# Mutating a nanobody against a DnaB-like helicase domain

The target is a DnaB-like helicase N-terminal domain-containing protein from Bacillaceae.

Target sequence: MTSKLFNQEAEQAVLGAILVEGSLIHECTLLPMHFSPGSHQLIFQAMRGVGGSRQEVDIVSVTTKLGDLLGQVGGLNYLCDLADAVLTTANFTFYEQYILEAFRLRETRKIASNLAENPERFAVHYQDLTRIQEFMQKETRKSKDILVKIYEDMGRETDGLS

Starting nanobody, numbered sequentially along the chain: QVQLVESGGGSVQAGGSLRLSCAASGVVGEILAMGWFRQAPGKQREFVAAIRTKDSKTYYADSVKGRFTITRDNAKNTMYLQMDSLKPEDTAVYYCNAEVTDSGGDHEQYWGQGTQVTVSS

Modelled complex:
């Protein structure tokens, strides 16, 4: 069963939790690229932008930051729906882990597909898989920065696979 | 086709008041939220205020809190923005926005053509 490649419920739970308790953006270990749909990536980027400017992260500040992109993410109503679905923020770290696991599976599939097309590059792709696995298990800020860098390098080599 | 028509713009002295209206027509599904954005010359469009249909919750940009009031008349699919204590920095084109469901349940965003508000010193 491949249902774990995409976890919309976990993504909605994390985004909603941040809208209800804006300080969570500063504790959040995720990057925009960990989110599956482009709309969730845009919302999270806006949250980081607001938080990075030391503004309170809430529905109003995120709506303002999104500006003309607001329609692409489902409008103010979708942001409100995300916040309304939150009963508690206590499970935030569990939802983060579910998002990261789904992301790791999608990246493993992408690297495996590229390996199938370019078997002569096996050592490079195997090393990339190993780095992704180790980073996710350790969950440190430096390891997250390393993963982003690996991604940028692989993105240039694997753009044709998506 | 959903259409949004703004009215009520104009010129006023600082400290004055204006009331903007936005009438929605051609709605087949439901209006989920309505709001106002504004754009001053040379600036990006910015959020002003919104009202959500299902619970009537209102949202305001910090720059207008306490001075602007958004309301809605559900019977007429019309939204109003009462703008009090106007300042020169409120000068902008004000755009109505609505989020509407279509007959298939998809969410669509609609924009009005804008109405000019000018506040003189």
């Amino acid at each position: 069963m491949t249902s774990k490649l995409f976890n919309q419920e976990a993504e909605q739970a994390v985004l909603g939790a941040i809208l209800v308790e804006g300080s969570l953006i500063h504790e959040c270990t995720l990057l925009p690229m960990h989110f599956s749909p482009g709309s969730h990536q845009l919302i999270f980027q806006a949250m980081r932008g607001v938080g990075g400017s030391r503004q309170e992260v809430d529905i109003v500040s995120v709506t303002t930051k999104l500006g003309d992109l607001l329609g692409q993410v489902g409008g103010l109503n979708y942001l409100c729906d995300l916040a309304d679905a939150v009963l508690t923020t206590a499970n935030f770290t569990f939802y983060e882990q579910y998002i990261l696991e789904a992301f790791r599976l999608r990246e493993t599939r992408k690297i495996a597909s590229n390996l199938a097309e370019n078997p002569e590059r096996f050592a490079v792709h195997y090393q990339d898989l190993t780095r992704i696995q180790e980073f996710m298990q350790k969950e440190t800020r430096k390891s997250k920065d390393i993963l982003v860098k690996i991604y940028e390098d692989m993105g240039r080599e694997t753009d044709g696979l998506s | 086709q959903v259409q949004l028509v703004e009215s009520g713009g104009g010129s006023v002295q600082a400290g004055g008041s204006l009331r903007l209206s936005c009438a929605a027509s051609g709605v087949v599904g439901e209006i989920l939220a309505m709001g106002w954005f504004r754009q001053a010359p040379g600036k990006q469009r910015e959020f002003v205020a919104a009202i959500r249909t299902k619970d009537s919750k209102t949202y305001y940009a910090d720059s207008v809190k306490g001075r602007f009031t958004i309301t809605r008349d559900n019977a007429k699919n019309t939204m109003y923005l009462q703008m009090d204590s106007l300042k020169p920095e409120d000068t902008a084109v004000y755009y109505c926005n609505a989020e509407v469901t279509d007959s298939g349940g998809d969410h669509e965003q609609y924009w009005g053509q804008g109405t000019q508000v000018t506040v003189s010193s």

Every structure and outcome here is a computational prediction, not an assay result.

## 1. Arg52→Lys

The binder's Arg52, in CDR2, hydrogen-bonds to the target's Asn77, rests against Cys80 and forms salt bridges with Asp81 and Asp84. Does Arg52→Lys weaken or strengthen the predicted association?

Result: Weakens it greatly, leaving no reliable binding mode. Lysine keeps the charge, but its single amino group probably cannot serve as many partners as arginine's guanidinium.

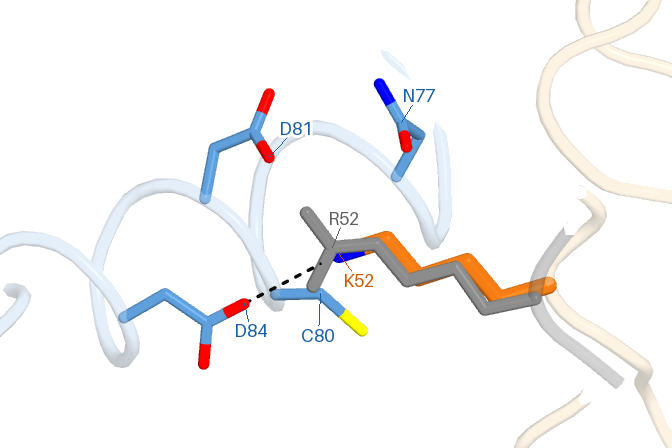
Arg52→Lys near the target's Asn77, Cys80, Asp81 and Asp84, with the old side chain gray, the new one orange and the target blue. Only one of the repeated predictions is pictured each time, with dashes for its possible hydrogen bonds; the text counts only contacts that most of the models share.

## 2. Arg52→Gln

Should Arg52→Gln, at the same contact with the target's aspartates, be considered a predicted downgrade from the running best?

Result: Yes, a large one, with an uncertain placement. Glutamine can hydrogen-bond, but is shorter and uncharged, so it presumably sacrifices both salt bridges.

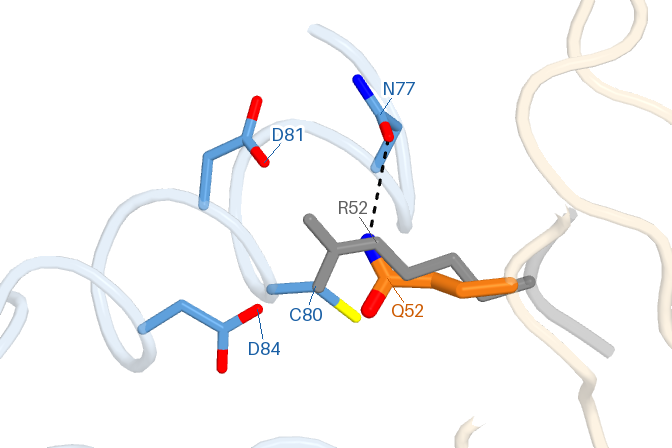
Arg52→Gln beside the target's Asn77, Cys80, Asp81 and Asp84.

## 3. Thr53→Leu and His107→Phe

The binder's Thr53 (CDR2) has no consistent target contact, and His107 (CDR3) only grazes the target's Asn77. Are Thr53→Leu and His107→Phe predicted to harm or help the complex?

Result: Help, and both enter the running best. Leu53 remains out of contact, while Phe107 lies against the target's Gly71, Gly74 and Gly75. The binder's Glu99 adds packing on Gly75 and Leu76 and a hydrogen bond to Leu76's backbone. Glycines leave backbone exposed, which plausibly suits a flat hydrophobic ring, but neither mutation is tested alone.

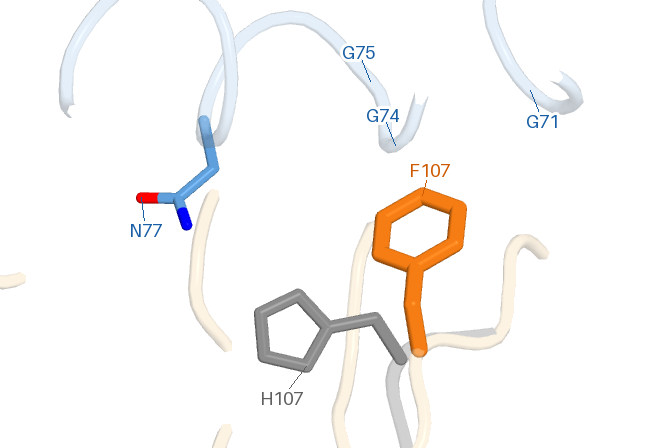
His107→Phe with the target's Gly71, Gly74, Gly75 and Asn77.

## 4. Arg52→Leu and Phe107→Leu

The binder's Arg52 pairs with the target's aspartates, and Phe107 covers the glycines. Do Arg52→Leu and Phe107→Leu weaken or strengthen the modelled association?

Result: Weaken it severely, with no dependable docking. Losing the salt bridges could be explanation enough, so the cost of removing the ring is unknown.

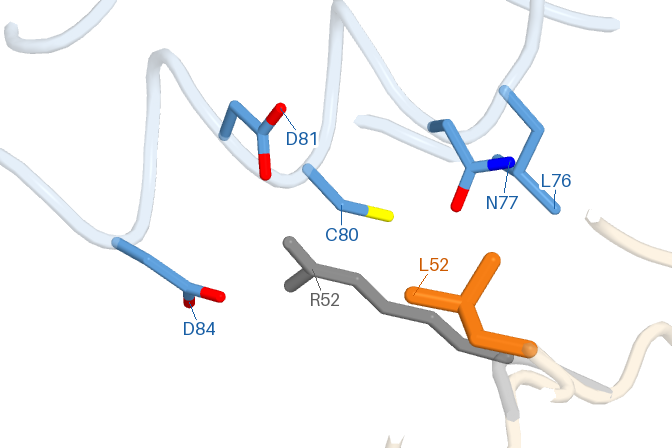
Arg52→Leu near the target's Leu76, Asn77, Cys80, Asp81 and Asp84.

## 5. Ala50→Val

The binder's Ala50, in CDR2, lightly brushes the target's Leu76. Is the Ala50→Val variant a predicted downgrade?

Result: Yes, a steep one, and its position on the target is unresolved. Valine's two extra methyl groups may crowd a spot with room only for a small residue.

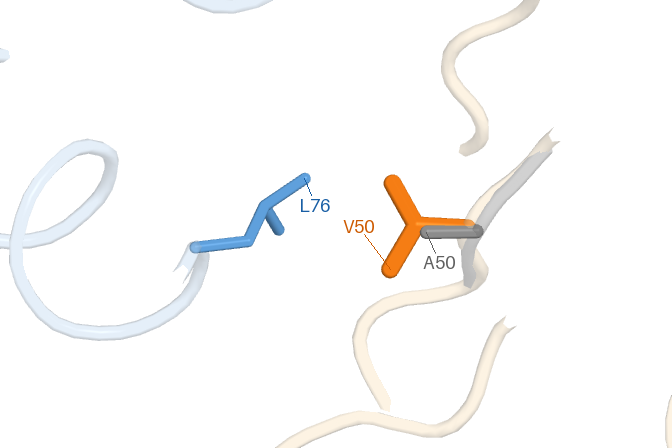
Ala50→Val, overlaid on the earlier pose, beside the target's Leu76.

## 6. Asp102→Tyr

The binder's Asp102, in CDR3, makes no lasting contact with the target. Is Asp102→Tyr expected to be harmful or helpful?

Result: Helpful, and it joins the running best. Tyr102 makes no lasting contact either, although the binder's Gln109 regains its starting contact with the target's Gly71. The contacts do not clearly explain the gain, which may come indirectly through loop shape or charge.

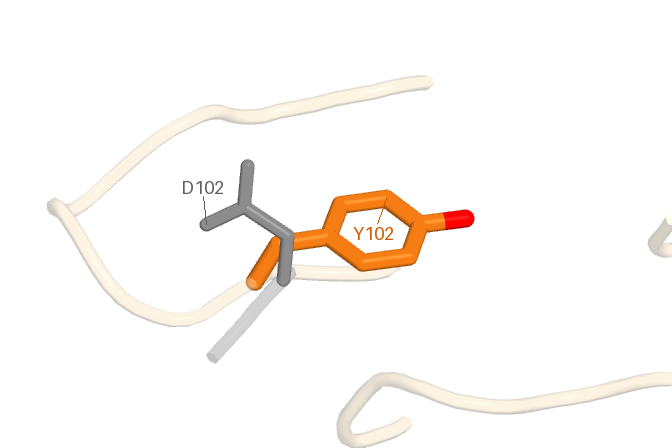
Asp102→Tyr, with no target residue near enough to draw.

## 7. Arg52→Pro

The binder's Arg52 reaches along a target helix from Asn77 to Asp84. Does Arg52→Pro weaken or strengthen predicted binding?

Result: Weakens it sharply, and no convincing complex emerges. Proline offers neither charge nor hydrogen-bond donors, and may also distort CDR2.

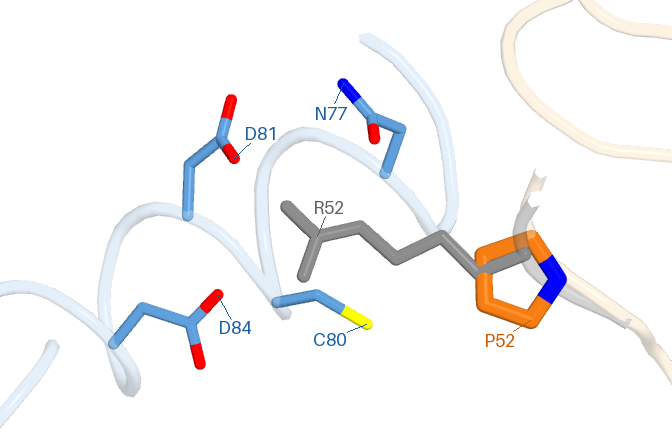
Arg52→Pro, overlaid on the earlier pose, with the target's Asn77, Cys80, Asp81 and Asp84.

## 8. Leu32→Arg and Arg52→Met

The binder's Leu32, in CDR1, leans on the target's Asn77, which Arg52 also contacts. Is combining Leu32→Arg with Arg52→Met a predicted downgrade?

Result: Yes, a major one, without a trustworthy binding mode. Methionine is long but neutral, and an arginine at position 32 apparently cannot make up for it.

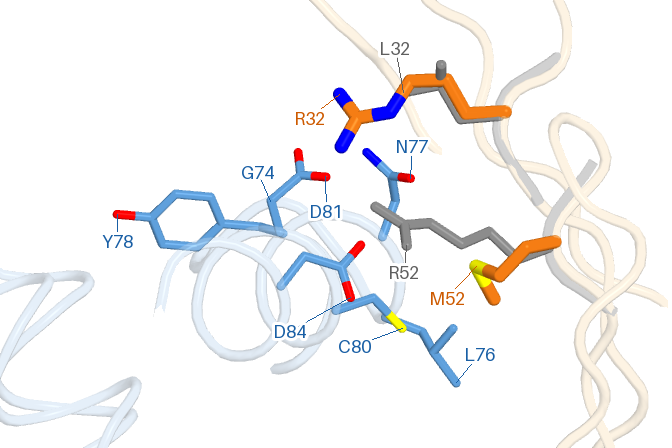
Leu32→Arg and Arg52→Met, overlaid on the earlier pose, near the target's Gly74, Asn77, Tyr78, Asp81 and Asp84.

## 9. Ala33→Val

The binder's Ala33, in CDR1, has no regular target contact. Is Ala33→Val harmful or helpful to the modelled complex?

Result: Helpful, and it is carried into the running best. Val33 reaches the target's Leu76 and Asn77, probably filling a small gap with hydrophobic surface.

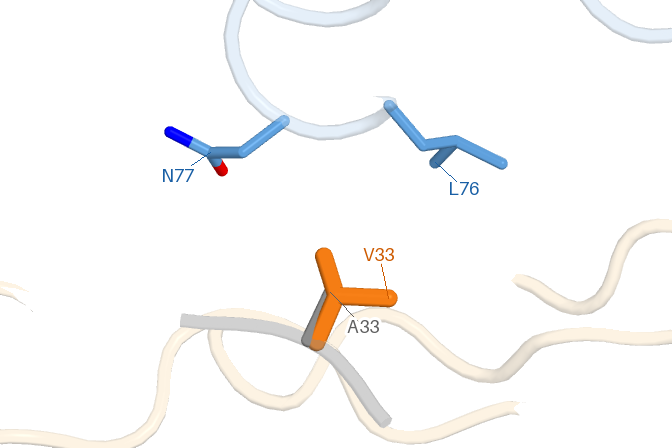
Ala33→Val beside the target's Leu76 and Asn77.

## 10. Val33→Ile

The binder's Val33 sits against the target's Leu76 and Asn77. Does Val33→Ile weaken or strengthen the predicted association?

Result: Weakens it, so valine stays. Ile33 touches the same two residues. In the binder's framework, Phe37 gains contact with the target's Thr63, while Gln44 and Phe47 gain hydrogen bonds to Thr64. However, the binder's Tyr59 loses the target's Ile59, Val60 and Leu76. The extra carbon seems to shift the binder, trading away more valuable hydrophobic packing.

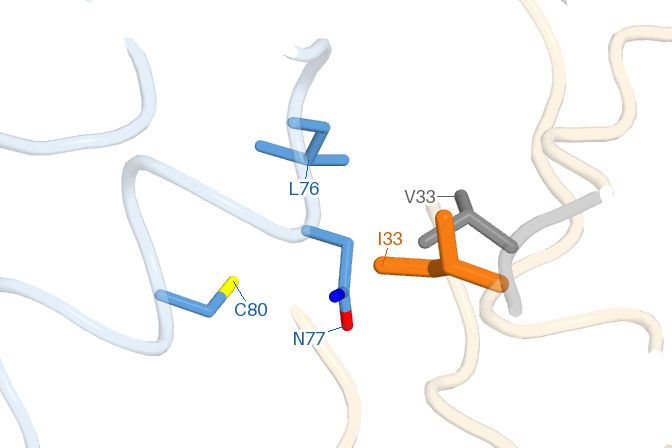
Val33→Ile with the target's Leu76, Asn77 and Cys80.

## 11. Tyr59→Trp and Glu99→Thr

The binder's Tyr59 (CDR2) nestles against the target's Ile59, Val60, Leu76 and Cys80. Its Glu99 (CDR3) contacts Gly75 and Leu76 and hydrogen-bonds to the backbone of Leu76 and Asn77. Should Tyr59→Trp with Glu99→Thr count as a predicted downgrade?

Result: Yes, a large one, with the docking left in doubt. Tryptophan may be too bulky or threonine too short to reach the backbone; the two effects cannot be separated.

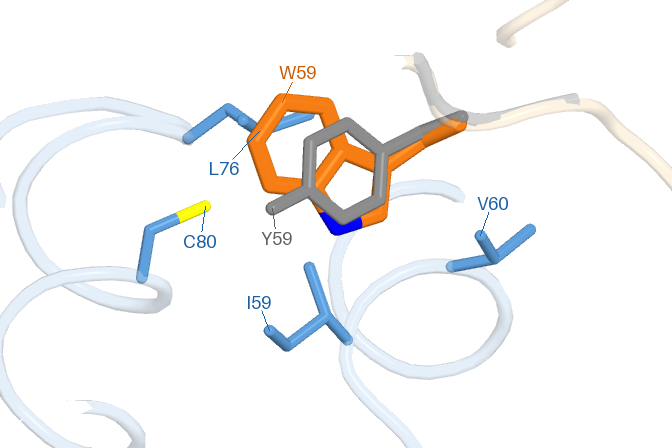
Tyr59→Trp, overlaid on the earlier pose, with the target's Ile59, Val60, Leu76 and Cys80.

## 12. Leu32→Tyr and Arg52→Tyr

The binder's Leu32 and Arg52 both meet the target's Asn77. Are Leu32→Tyr and Arg52→Tyr predicted to harm or help?

Result: Harm, severely, and no settled arrangement appears. Two rings might crowd Asn77, and neither supplies a positive charge for the aspartates.

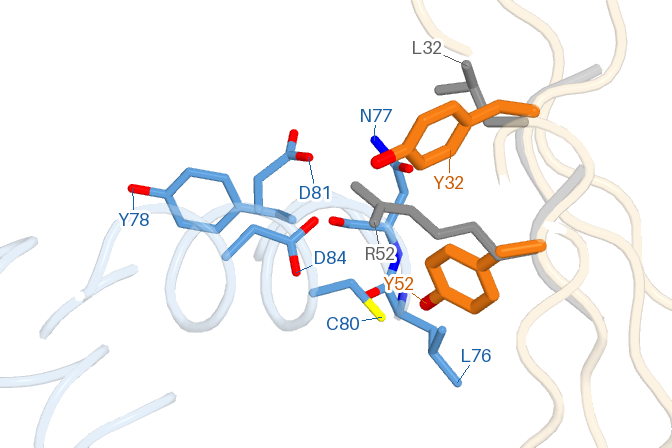
Leu32→Tyr and Arg52→Tyr, overlaid on the earlier pose, near the target's Asn77, Tyr78, Asp81 and Asp84.

## 13. Arg52→Tyr

The binder's Arg52 still bridges the target's Asp81 and Asp84. Does Arg52→Tyr alone weaken or strengthen computed binding?

Result: Weakens it greatly, again without a reliable placement. This mutation could account for the previous outcome by itself, probably because a hydroxyl cannot replace arginine's charged network.

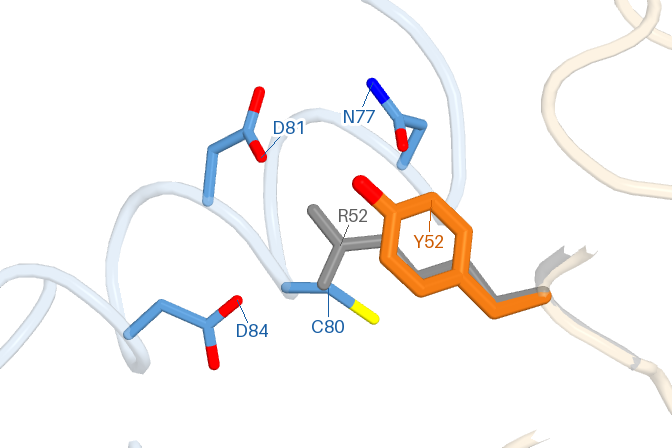
Arg52→Tyr, overlaid on the earlier pose, with the target's Asn77, Cys80, Asp81 and Asp84.

## 14. Leu32→Arg and Phe107→His

The binder's Leu32 contacts the target's Asn77, and Phe107 its glycine patch. Is Leu32→Arg with Phe107→His a predicted downgrade?

Result: Yes, a steep one, with no credible binding mode even though Arg52 remains. The starting design docks with His107, which casts suspicion on Arg32, but neither mutation is isolated.

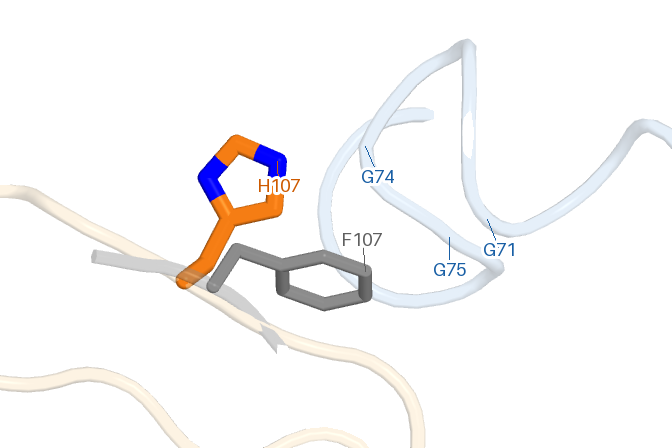
Phe107→His beside the target's Gly71, Gly74 and Gly75.

## 15. Leu32→Asp and Arg52→Val

The binder's Leu32 rests on the target's Asn77, and Arg52 also reaches Asp81 and Asp84. Are Leu32→Asp and Arg52→Val expected to be harmful or helpful?

Result: Very harmful, leaving the complex poorly defined. Valine cannot form salt bridges, and aspartate may add repulsion near an acidic surface.

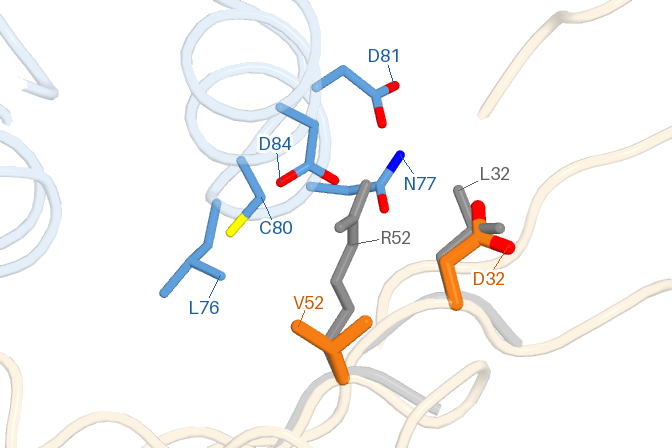
Leu32→Asp and Arg52→Val, overlaid on the earlier pose, near the target's Leu76, Asn77, Cys80, Asp81 and Asp84.

## What the predictions favor

The overall best is variant 9, carrying Ala33→Val, Thr53→Leu, Asp102→Tyr and His107→Phe. It is predicted to bind far better than the start, with a confidently modelled interface.

Final sequence: QVQLVESGGGSVQAGGSLRLSCAASGVVGEILVMGWFRQAPGKQREFVAAIRLKDSKTYYADSVKGRFTITRDNAKNTMYLQMDSLKPEDTAVYYCNAEVTYSGGDFEQYWGQGTQVTVSS

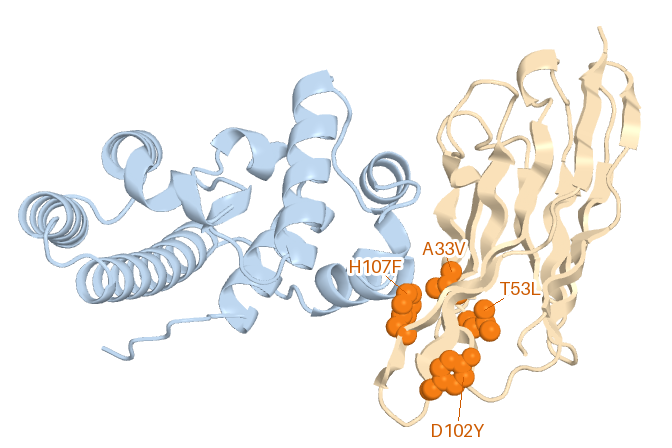
The final complex, with the target pale blue, the binder pale orange and the mutated side chains as orange spheres.

Above all, the predictions favor arginine at binder position 52, facing the target's Asn77, Cys80, Asp81 and Asp84. The binder's Lys54 adds a salt bridge to Asp81, while its Asp55 lies near the like-charged Asp84, an untested possible liability.

Around the target's Leu76, they favor closely fitted side chains: valine at binder position 33, alanine at 50, and the aromatic Phe47 and Tyr59, which also cover the target's Val60. The best design also keeps Leu32 on Asn77, Glu99 bonded to the target's backbone and Phe107 over the glycines, although these choices are never tested singly. Leu53 and Tyr102 come with gains but make no steady contact.

The predictions argue against replacing Arg52, even with lysine, enlarging Ala50, or going beyond valine at position 33.